Fitting a minibinder to a cyanobacterial HepT-like protein

The surface this binder covers is a long strip across several helices of a HepT-like domain-containing protein from Cyanophyceae, ending at the target's C-terminal tail. It is largely hydrophobic, with charged residues along its edges. The binder, 69 residues long, lays its second helix along the strip.

Target sequence: MKIVLDQIDSIPEIASSPALASYINDFYKGCERISEVVAVTLDESLPQGKNWHQLLLNQVANTGDDRPPLWSQSLFLELDQYRKFRHLVLHTYSVDLDAKRVQELAYNLEPVFLKIKEDIVIFNAWLADASFQE

Starting binder: QIKSAEELKEEIKKMRKMLEKLLELVEELGEGMSSSSLKKLKFRLELMLALVELESPLMEALEAIRENQ

A model of the two together, with the target as the first chain:
């Protein structure tokens, strides 16, 4: 079923932005959990330090020693926009969030989710044939 | 319409709970035994659980967009 977000209803810029920002944040946290599962299980290494969110996304989007990239390059670029937004939200404590940016990210959630599913399907196909070590 | 969204939320909750229970079982079976097949199964279950958990915030965001119309 296609999400009908395009032109049917407009989103009030100020009234909805903090709630939408919170849900966008929760969505990226879930994407990051997928990245963590791969990094822990296959790379046996998680990045540390202040920039660990960026380093984790970069890590799983690149080829590992014994694995393909988790995320396609096109999906990586989109996920990086959500990572940057989440960082901004954590450091902004007001309704000063850019309502246009919140709306853009929200409208793009379902297409991004479909790309995530496609990339996971490809990754699982590789995983099905992969030899697992200790 | 709204009925369908509520049904999807309930199915997501059921799937999440089932995957959590399966993961607990696999972890119990893996204790004291090193099996590449069990590790692979655990990993695949963890991936599925993490993917299913994305659907909740997606649904919440889409509902929030509609409610603020």
């Amino acid at each position: 079923m296609k999400i009908v977000l395009d032109q049917i209803d407009s989103i009030p810029e100020i009234a909805s932005s903090p709630a939408l920002a919170s849900y966008i944040n929760d969505f990226y946290k879930g994407c990051e959990r997928i990245s963590e599962v791969v990094a822990v299980t296959l790379d046996e290494s998680l990045p540390q330090g202040k920039n660990w969110h960026q380093l984790l996304l970069n890590q799983v989007a690149n080829t590992g020693d014994d694995r393909p990239p988790l995320w396609s390059q096109s999906l990586f670029l989109e996920l990086d926009q959500y990572r940057k937004f989440r960082h901004l939200v954590l450091h902004t404590y007001s309704v000063d969030l850019d309502a246009k940016r919140v709306q853009e990210l929200a409208y793009n959630l379902e297409p991004v989710f479909l790309k995530i599913k496609e990339d996971i399907v490809i990754f699982n196909a590789w995983l099905a044939d992969a030899s697992f070590q200790e | 319409q709204i009925k369908s969204a509520e049904e999807l939320k309930e199915e997501i909750k059921k799937m999440r709970k089932m995957l959590e229970k399966l993961l607990e079982l696999v972890e119990e079976l893996g204790e004291g035994m090193s099996s590449s097949s069990l590790k692979k199964l655990k990993f695949r279950l963890e991936l599925m659980l993490a993917l299913v958990e994305l659907e909740s915030p997606l649904m919440e965001a889409l509902e929030a967009i509609r409610e603020n119309q």

All structures and outcomes here are computed predictions, and real binding may differ. Each step edits the binder and is compared with the running best, initially the starting design. Residues belong to the binder unless marked as the target's.

Step 1. What do L47E and L54W do? L47 touches target V37, while L54 sits among target F27, G30, C31, F113 and I116.

Result: Predicted binding is much weaker, with no reliable pose. Tryptophan may overfill the pocket, and glutamate brings charge to a greasy patch; either could be responsible.

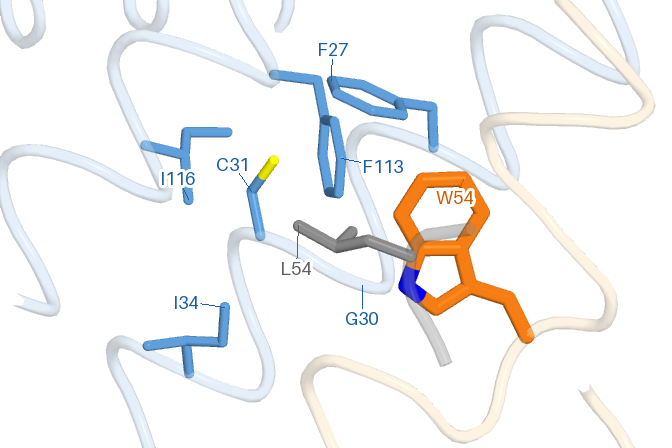
L54W overlaid on the earlier pose near target F27, G30 and F113, with the old side chain gray, the new one orange and target residues blue. Throughout, dashed lines are the polar contacts of just the one model drawn; a bond that most other predictions lack is treated as absent in the text.

Step 2. How about K39D with L62Y? K39 rests against target F132 in the tail, and L62 has no consistent contact.

Result: The pair is predicted to be very damaging, leaving the binder's placement uncertain. Aspartate reverses the charge and shortens the chain beside target F132, though the added bulk of tyrosine could also matter.

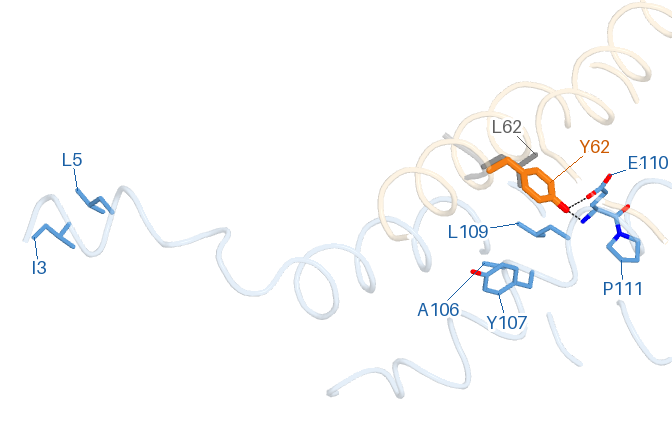
L62Y near target A106, Y107, L109 and E110.

Step 3. What follows from A50G and L51T? A50 meets target R33 and I34, and L51 meets target F113 and K117.

Result: This is expected to be a far weaker binder, without a dependable pose. Both edits remove hydrophobic surface and favor a helix less, which may loosen the middle of the interface.

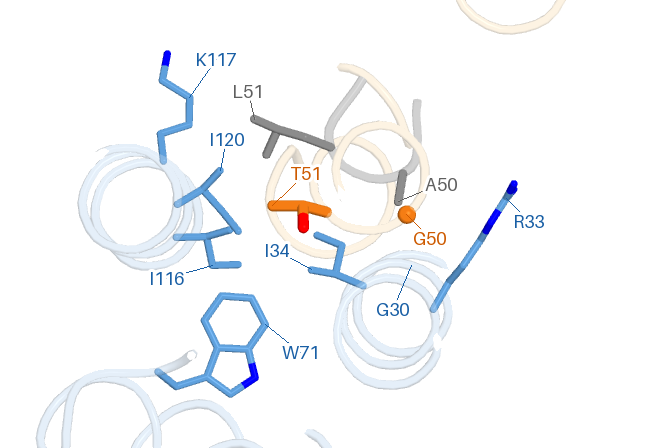
A50G and L51T overlaid on the earlier pose near target R33, I34 and K117.

Step 4. What if the edits are L54H and I65T? L54 occupies the pocket by target F27 and F113, and I65 lies against target L20 and A106.

Result: No convincing complex emerges, and predicted binding is much weaker. Two hydrophobic contacts become more polar at once, plausibly a poor match for both sites.

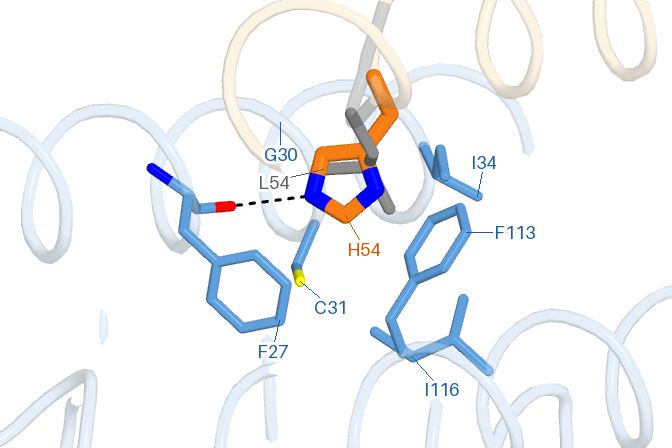
L54H among target F27, G30, C31 and F113.

Step 5. How do F43Y and N68Q fare? F43 nestles among target V37, V38, T41, L42, F123, L127 and F132. N68, near the binder's end, touches target S16.

Result: Predicted binding is weaker. Y43 retains only target T41, L42 and L127, Q68 grazes target S17 and L20, and K40 loses its hydrogen bond to the backbone of target L127. The added hydroxyl probably fits poorly in this oily pocket.

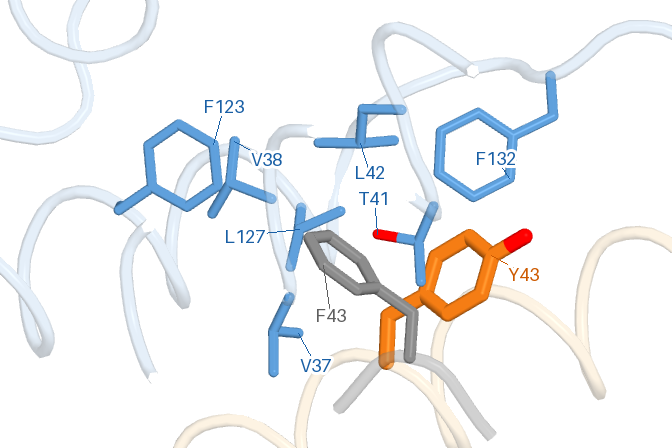
F43Y among target V37, V38, F123 and L127.

Step 6. And F43Y with E60A? Here the edit to the pocket phenylalanine accompanies trimming a glutamate that lies on target Y23.

Result: The combination is predicted to be severely damaging, with no settled pose. This adds to the suspicion of tyrosine at 43, and losing E60's contact may compound the cost.

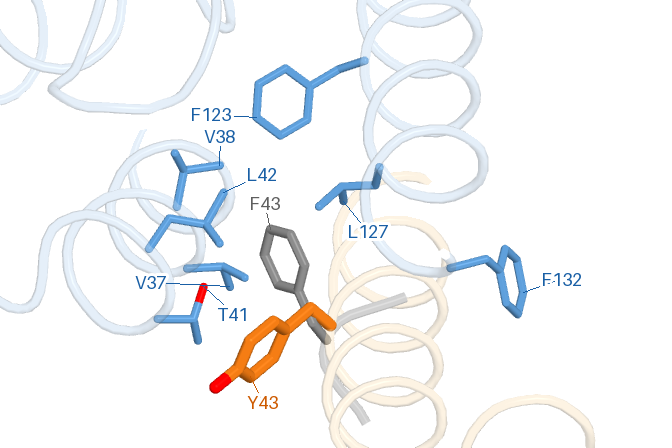
F43Y beside target T41, L42, L127 and F132.

Step 7. What comes of S34G and I65F? S34, in a loop, brushes target E134. I65 contacts target L20 and A106.

Result: This is expected to be a stronger binder, and it becomes the running best, carrying both edits forward. F65 keeps the old contacts and adds target Q103 and Y107, while G34 has no lasting contact. The broader ring is the likelier contributor, although a more flexible loop could help.

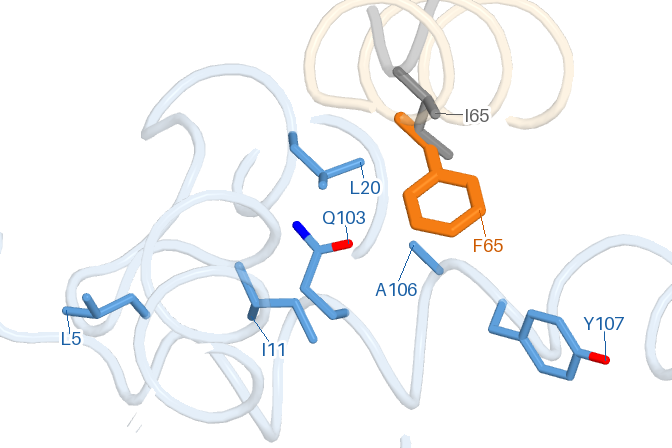
I65F near target L20, Q103, A106 and Y107.

Step 8. What about E46M and L47V? In the running best, E46 skims target V37 and T41, and L47 touches target V37 and F123.

Result: Predicted binding is much weaker. M46 settles on target V37 and T41, but V47 trades its partners for target I120. Although E53 gains a salt bridge to target R33, F43, L51 and L54 each lose a contact. The shorter, branched valine may seat the helix differently.

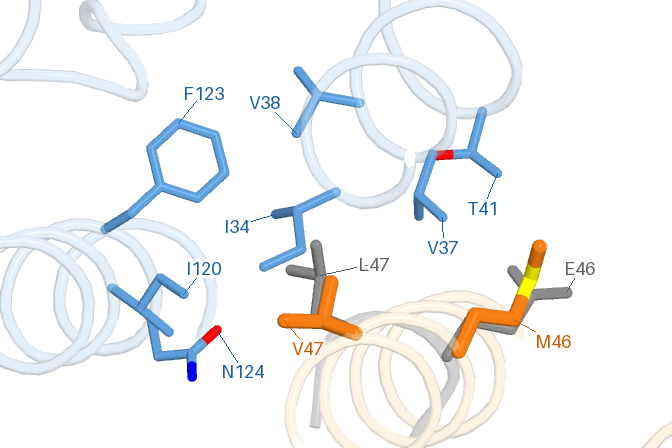
E46M and L47V near target V37, T41, I120 and F123.

Step 9. Do R44M and A64L change anything? R44 leans on target L127, and A64 on target Y23.

Result: They are predicted to be tolerated, with about the same standing, and neither is kept. M44 adds target A128, L64 adds target S16, A19 and L20, and R66 forms a salt bridge with target E110. The contacts don't explain the lack of gain.

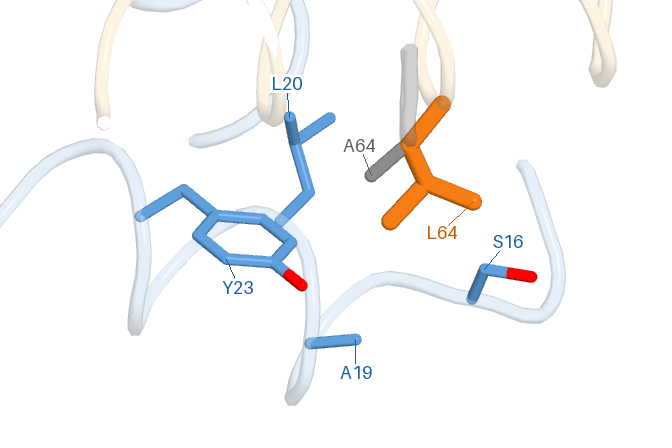
A64L beside target S16, A19, L20 and Y23.

Step 10. What happens with K40P and N68A? K40 hydrogen-bonds to the backbone of target L127, A128 and A130, and touches target F132. N68 hydrogen-bonds to target S16.

Result: Predicted binding is essentially unchanged, and the running best stays. P40 touches only target S131, A68 loses its contact, and F43 lets go of target F132. Those hydrogen bonds seem dispensable here, perhaps because proline is more easily accommodated near the start of a helix.

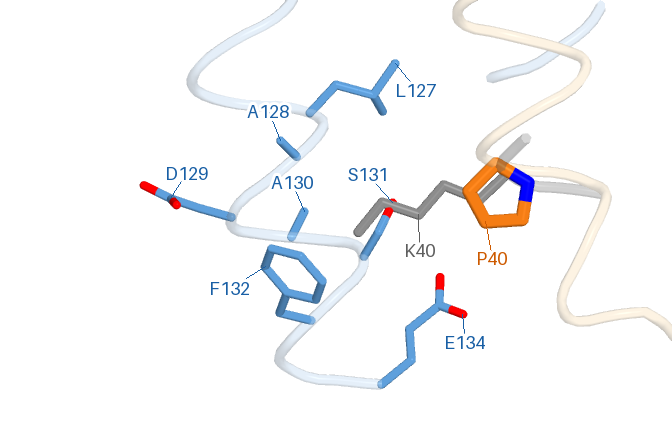
K40P near target L127, A128, S131 and F132.

Step 11. Where do R44A and A50L lead? R44 contacts target L127, and A50 contacts target I34.

Result: This is expected to be an about equally strong binder, and is not adopted. A44 just grazes target N124 and L127, while L50 spreads over target R33, I34 and V37. That gain may be offset as L47 leaves target V37 and F43 leaves target F132.

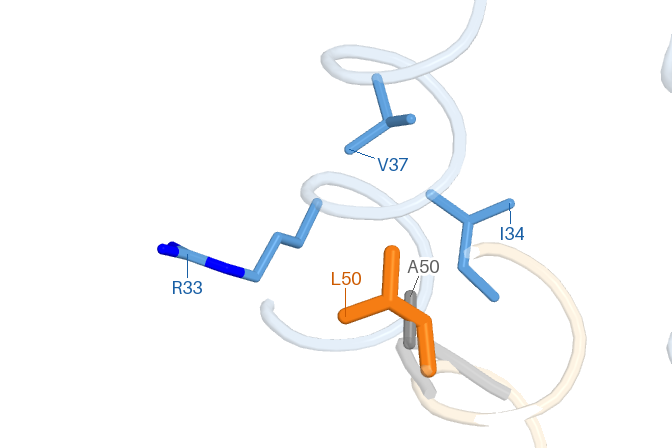
A50L beside target R33, I34 and V37.

Step 12. What is the effect of K39W and L54Y? K39 lies on target F132, and L54 in the pocket bounded by target F27, G30 and F113.

Result: Predicted binding falls sharply, and no pose is trustworthy. Like tryptophan and histidine, tyrosine may be too bulky a ring for position 54, though each arrived with another edit.

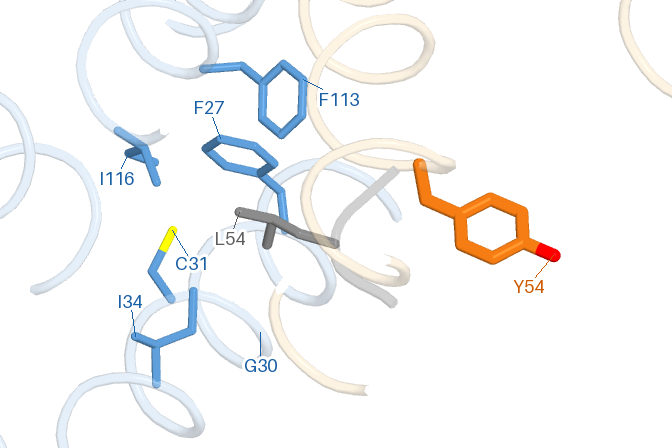
L54Y overlaid on the earlier pose among target F27, G30, C31 and F113.

Step 13. How does the design respond to K40A and P57W? K40 bonds to the target backbone where the tail begins, and P57 sits against target D26 and F27.

Result: These edits are predicted to be highly damaging, with no clear placement. Since replacing K40 was tolerated in step 10, suspicion falls on tryptophan crowding the target helix, but alanine may not behave as proline did.

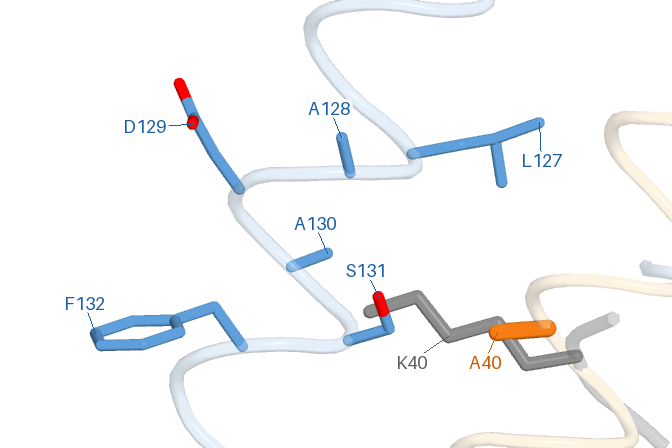
K40A near target L127, A128, A130 and F132.

Step 14. What of R44Y and A61V? R44 touches target L127, and A61 faces target Y23.

Result: This is expected to be a weaker binder. Y44 adds target N124 and a hydrogen bond to the backbone of target A128, and V61 adds target L20, A106 and L109. Yet A64 loses target Y23 and F65 loses target Q103, suggesting that valine nudges this end of the helix aside.

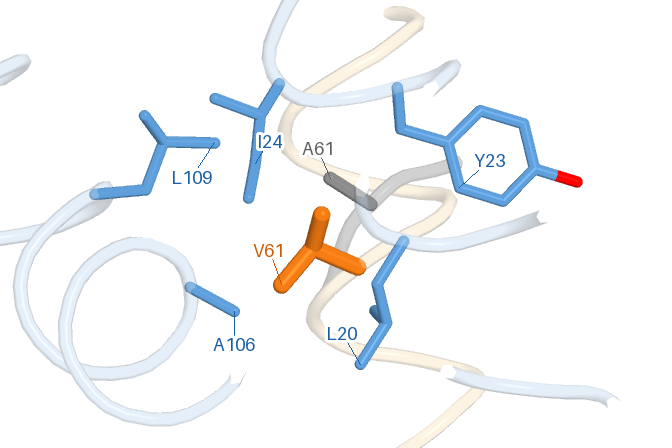
A61V among target L20, Y23, A106 and L109.

Step 15. What do K39S and L47R bring? K39 contacts target F132, and L47 contacts target V37 and F123.

Result: Predicted binding is far weaker, and the pose is unresolved. Arginine, like glutamate earlier, probably suits this hydrophobic patch badly. Every K39 replacement has also accompanied a large predicted loss, so the blame cannot be separated.

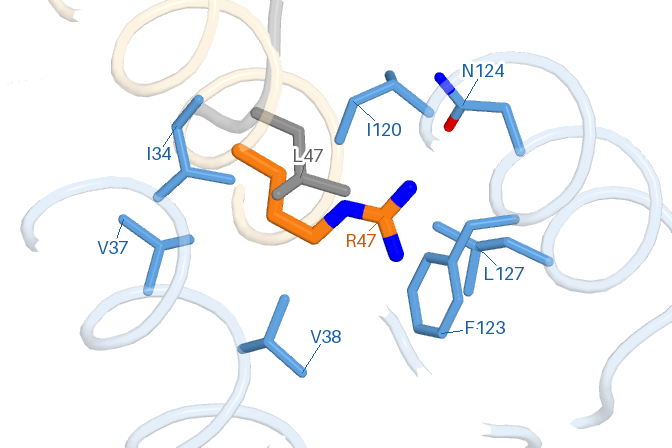
L47R overlaid on the earlier pose near target V37, I120 and F123.

Step 16. How do G34Y and A61Y play out? G34 makes no regular contact from its loop, and A61 rests on target Y23.

Result: The pair is predicted to be damaging. Y34 finds no stable partner. Y61 adds target L20 and L109, but P57 loses target D26 and F27, and E60 loses target Y23. Again, extra bulk at 61 appears to displace its neighbors.

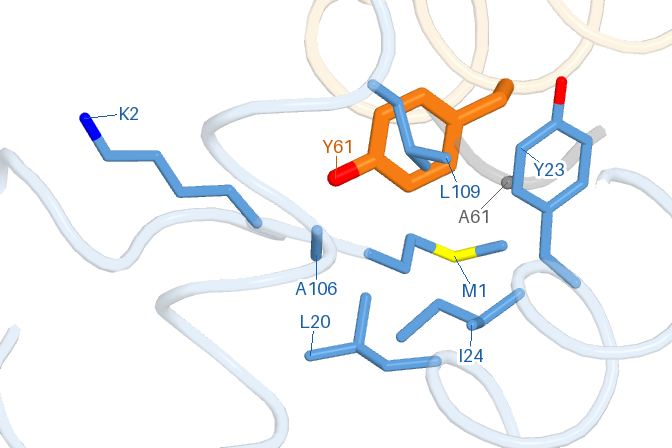
A61Y near target L20, Y23 and L109.

Step 17. What about L54V and P57A? L54 contacts target F27, G30, C31, F113 and I116, and P57 contacts target D26 and F27.

Result: Predicted binding is stronger, and both edits enter the running best. V54 keeps all but target I116, and A57 keeps both partners. A50 picks up target R33, L51 swaps target K117 for target I34, and the S36 backbone hydrogen-bonds to target E134. Removing a mid-helix proline may steady the helix, and compact valine may let it settle, but neither effect is isolated.

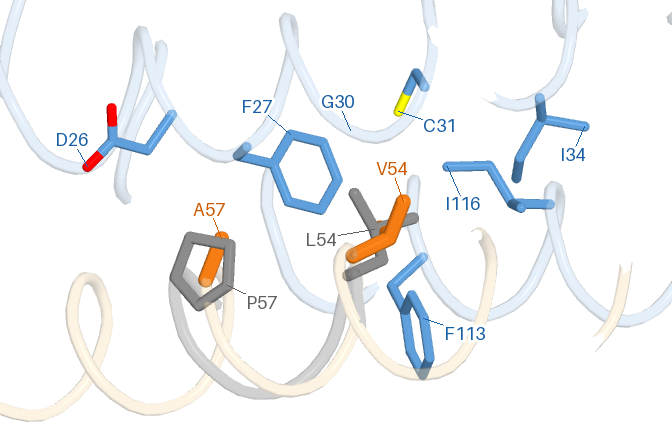
L54V and P57A beside target D26, F27, G30 and F113.

Step 18. What follows K40Y and E60Q? K40 makes its backbone bonds and touches target L127, A128 and F132. E60 lies on target Y23.

Result: This is expected to be a much weaker binder. Q60 still touches target Y23, but Y40 contacts only target L127 and S131, and S36 loses target F132 and E134. As proline was tolerated without K40's bonds, the ring may be disturbing the tail, though losing E60's charge could also count.

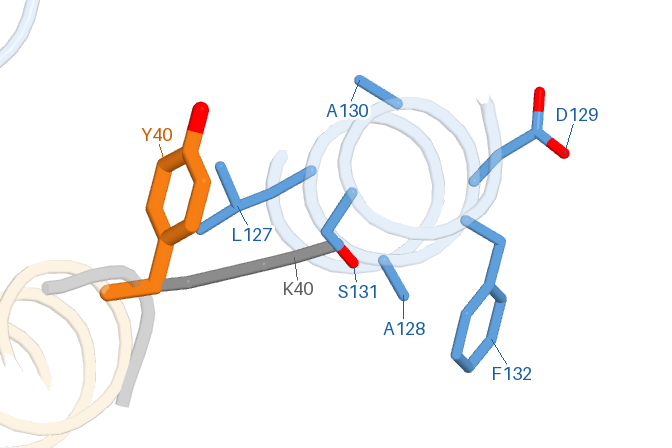
K40Y near target L127, S131 and F132.

Step 19. How do S36R and A61V compare? S36 touches target F132 and hydrogen-bonds to target E134, while A61 meets target Y23.

Result: Predicted binding is weaker. R36 gives up target E134, instead bonding to the backbone of target F132 and touching target Q133. V61 adds target L109, but F65 loses target Q103 and Y107. The echo of step 14 points toward crowding at 61.

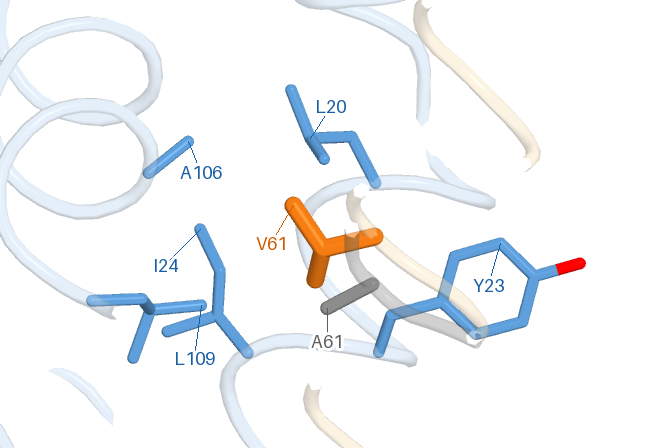
A61V near target L20, Y23, A106 and L109.

The best design overall comes from step 17 and carries S34G, L54V, P57A and I65F. It has a confidently modelled interface and is expected to be a much stronger binder than the start.

Final binder: QIKSAEELKEEIKKMRKMLEKLLELVEELGEGMGSSSLKKLKFRLELMLALVEVESALMEALEAFRENQ

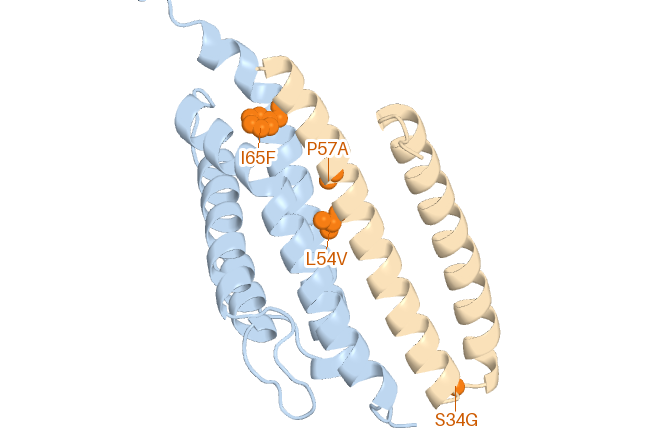
The final complex, with the target pale blue, the binder pale orange and side chains changed from the start as orange spheres.

For this target, the predictions favor a helix with closely fitted hydrophobic side chains, though paired edits make each preference an inference. They favor phenylalanine at 43 in the pocket around target V38 and F123, leucine at 47 on target V37, and phenylalanine at 65 against target L20 and Y107. Between these, they favor a compact aliphatic residue at 54 and alanine at 57 and 61, alongside L51 and L58 on target F113. S36 and K40 supply hydrogen bonds around the tail, and keeping K39 and E60 is the cautious choice. Positions 44, 50, 64 and 68 appear more forgiving.

The predictions argue against rings at 54, charge or shortening at 47, a hydroxyl at 43, and added bulk at 57 or 61. Extra contacts from one residue offer little predicted benefit when its neighbors lose theirs.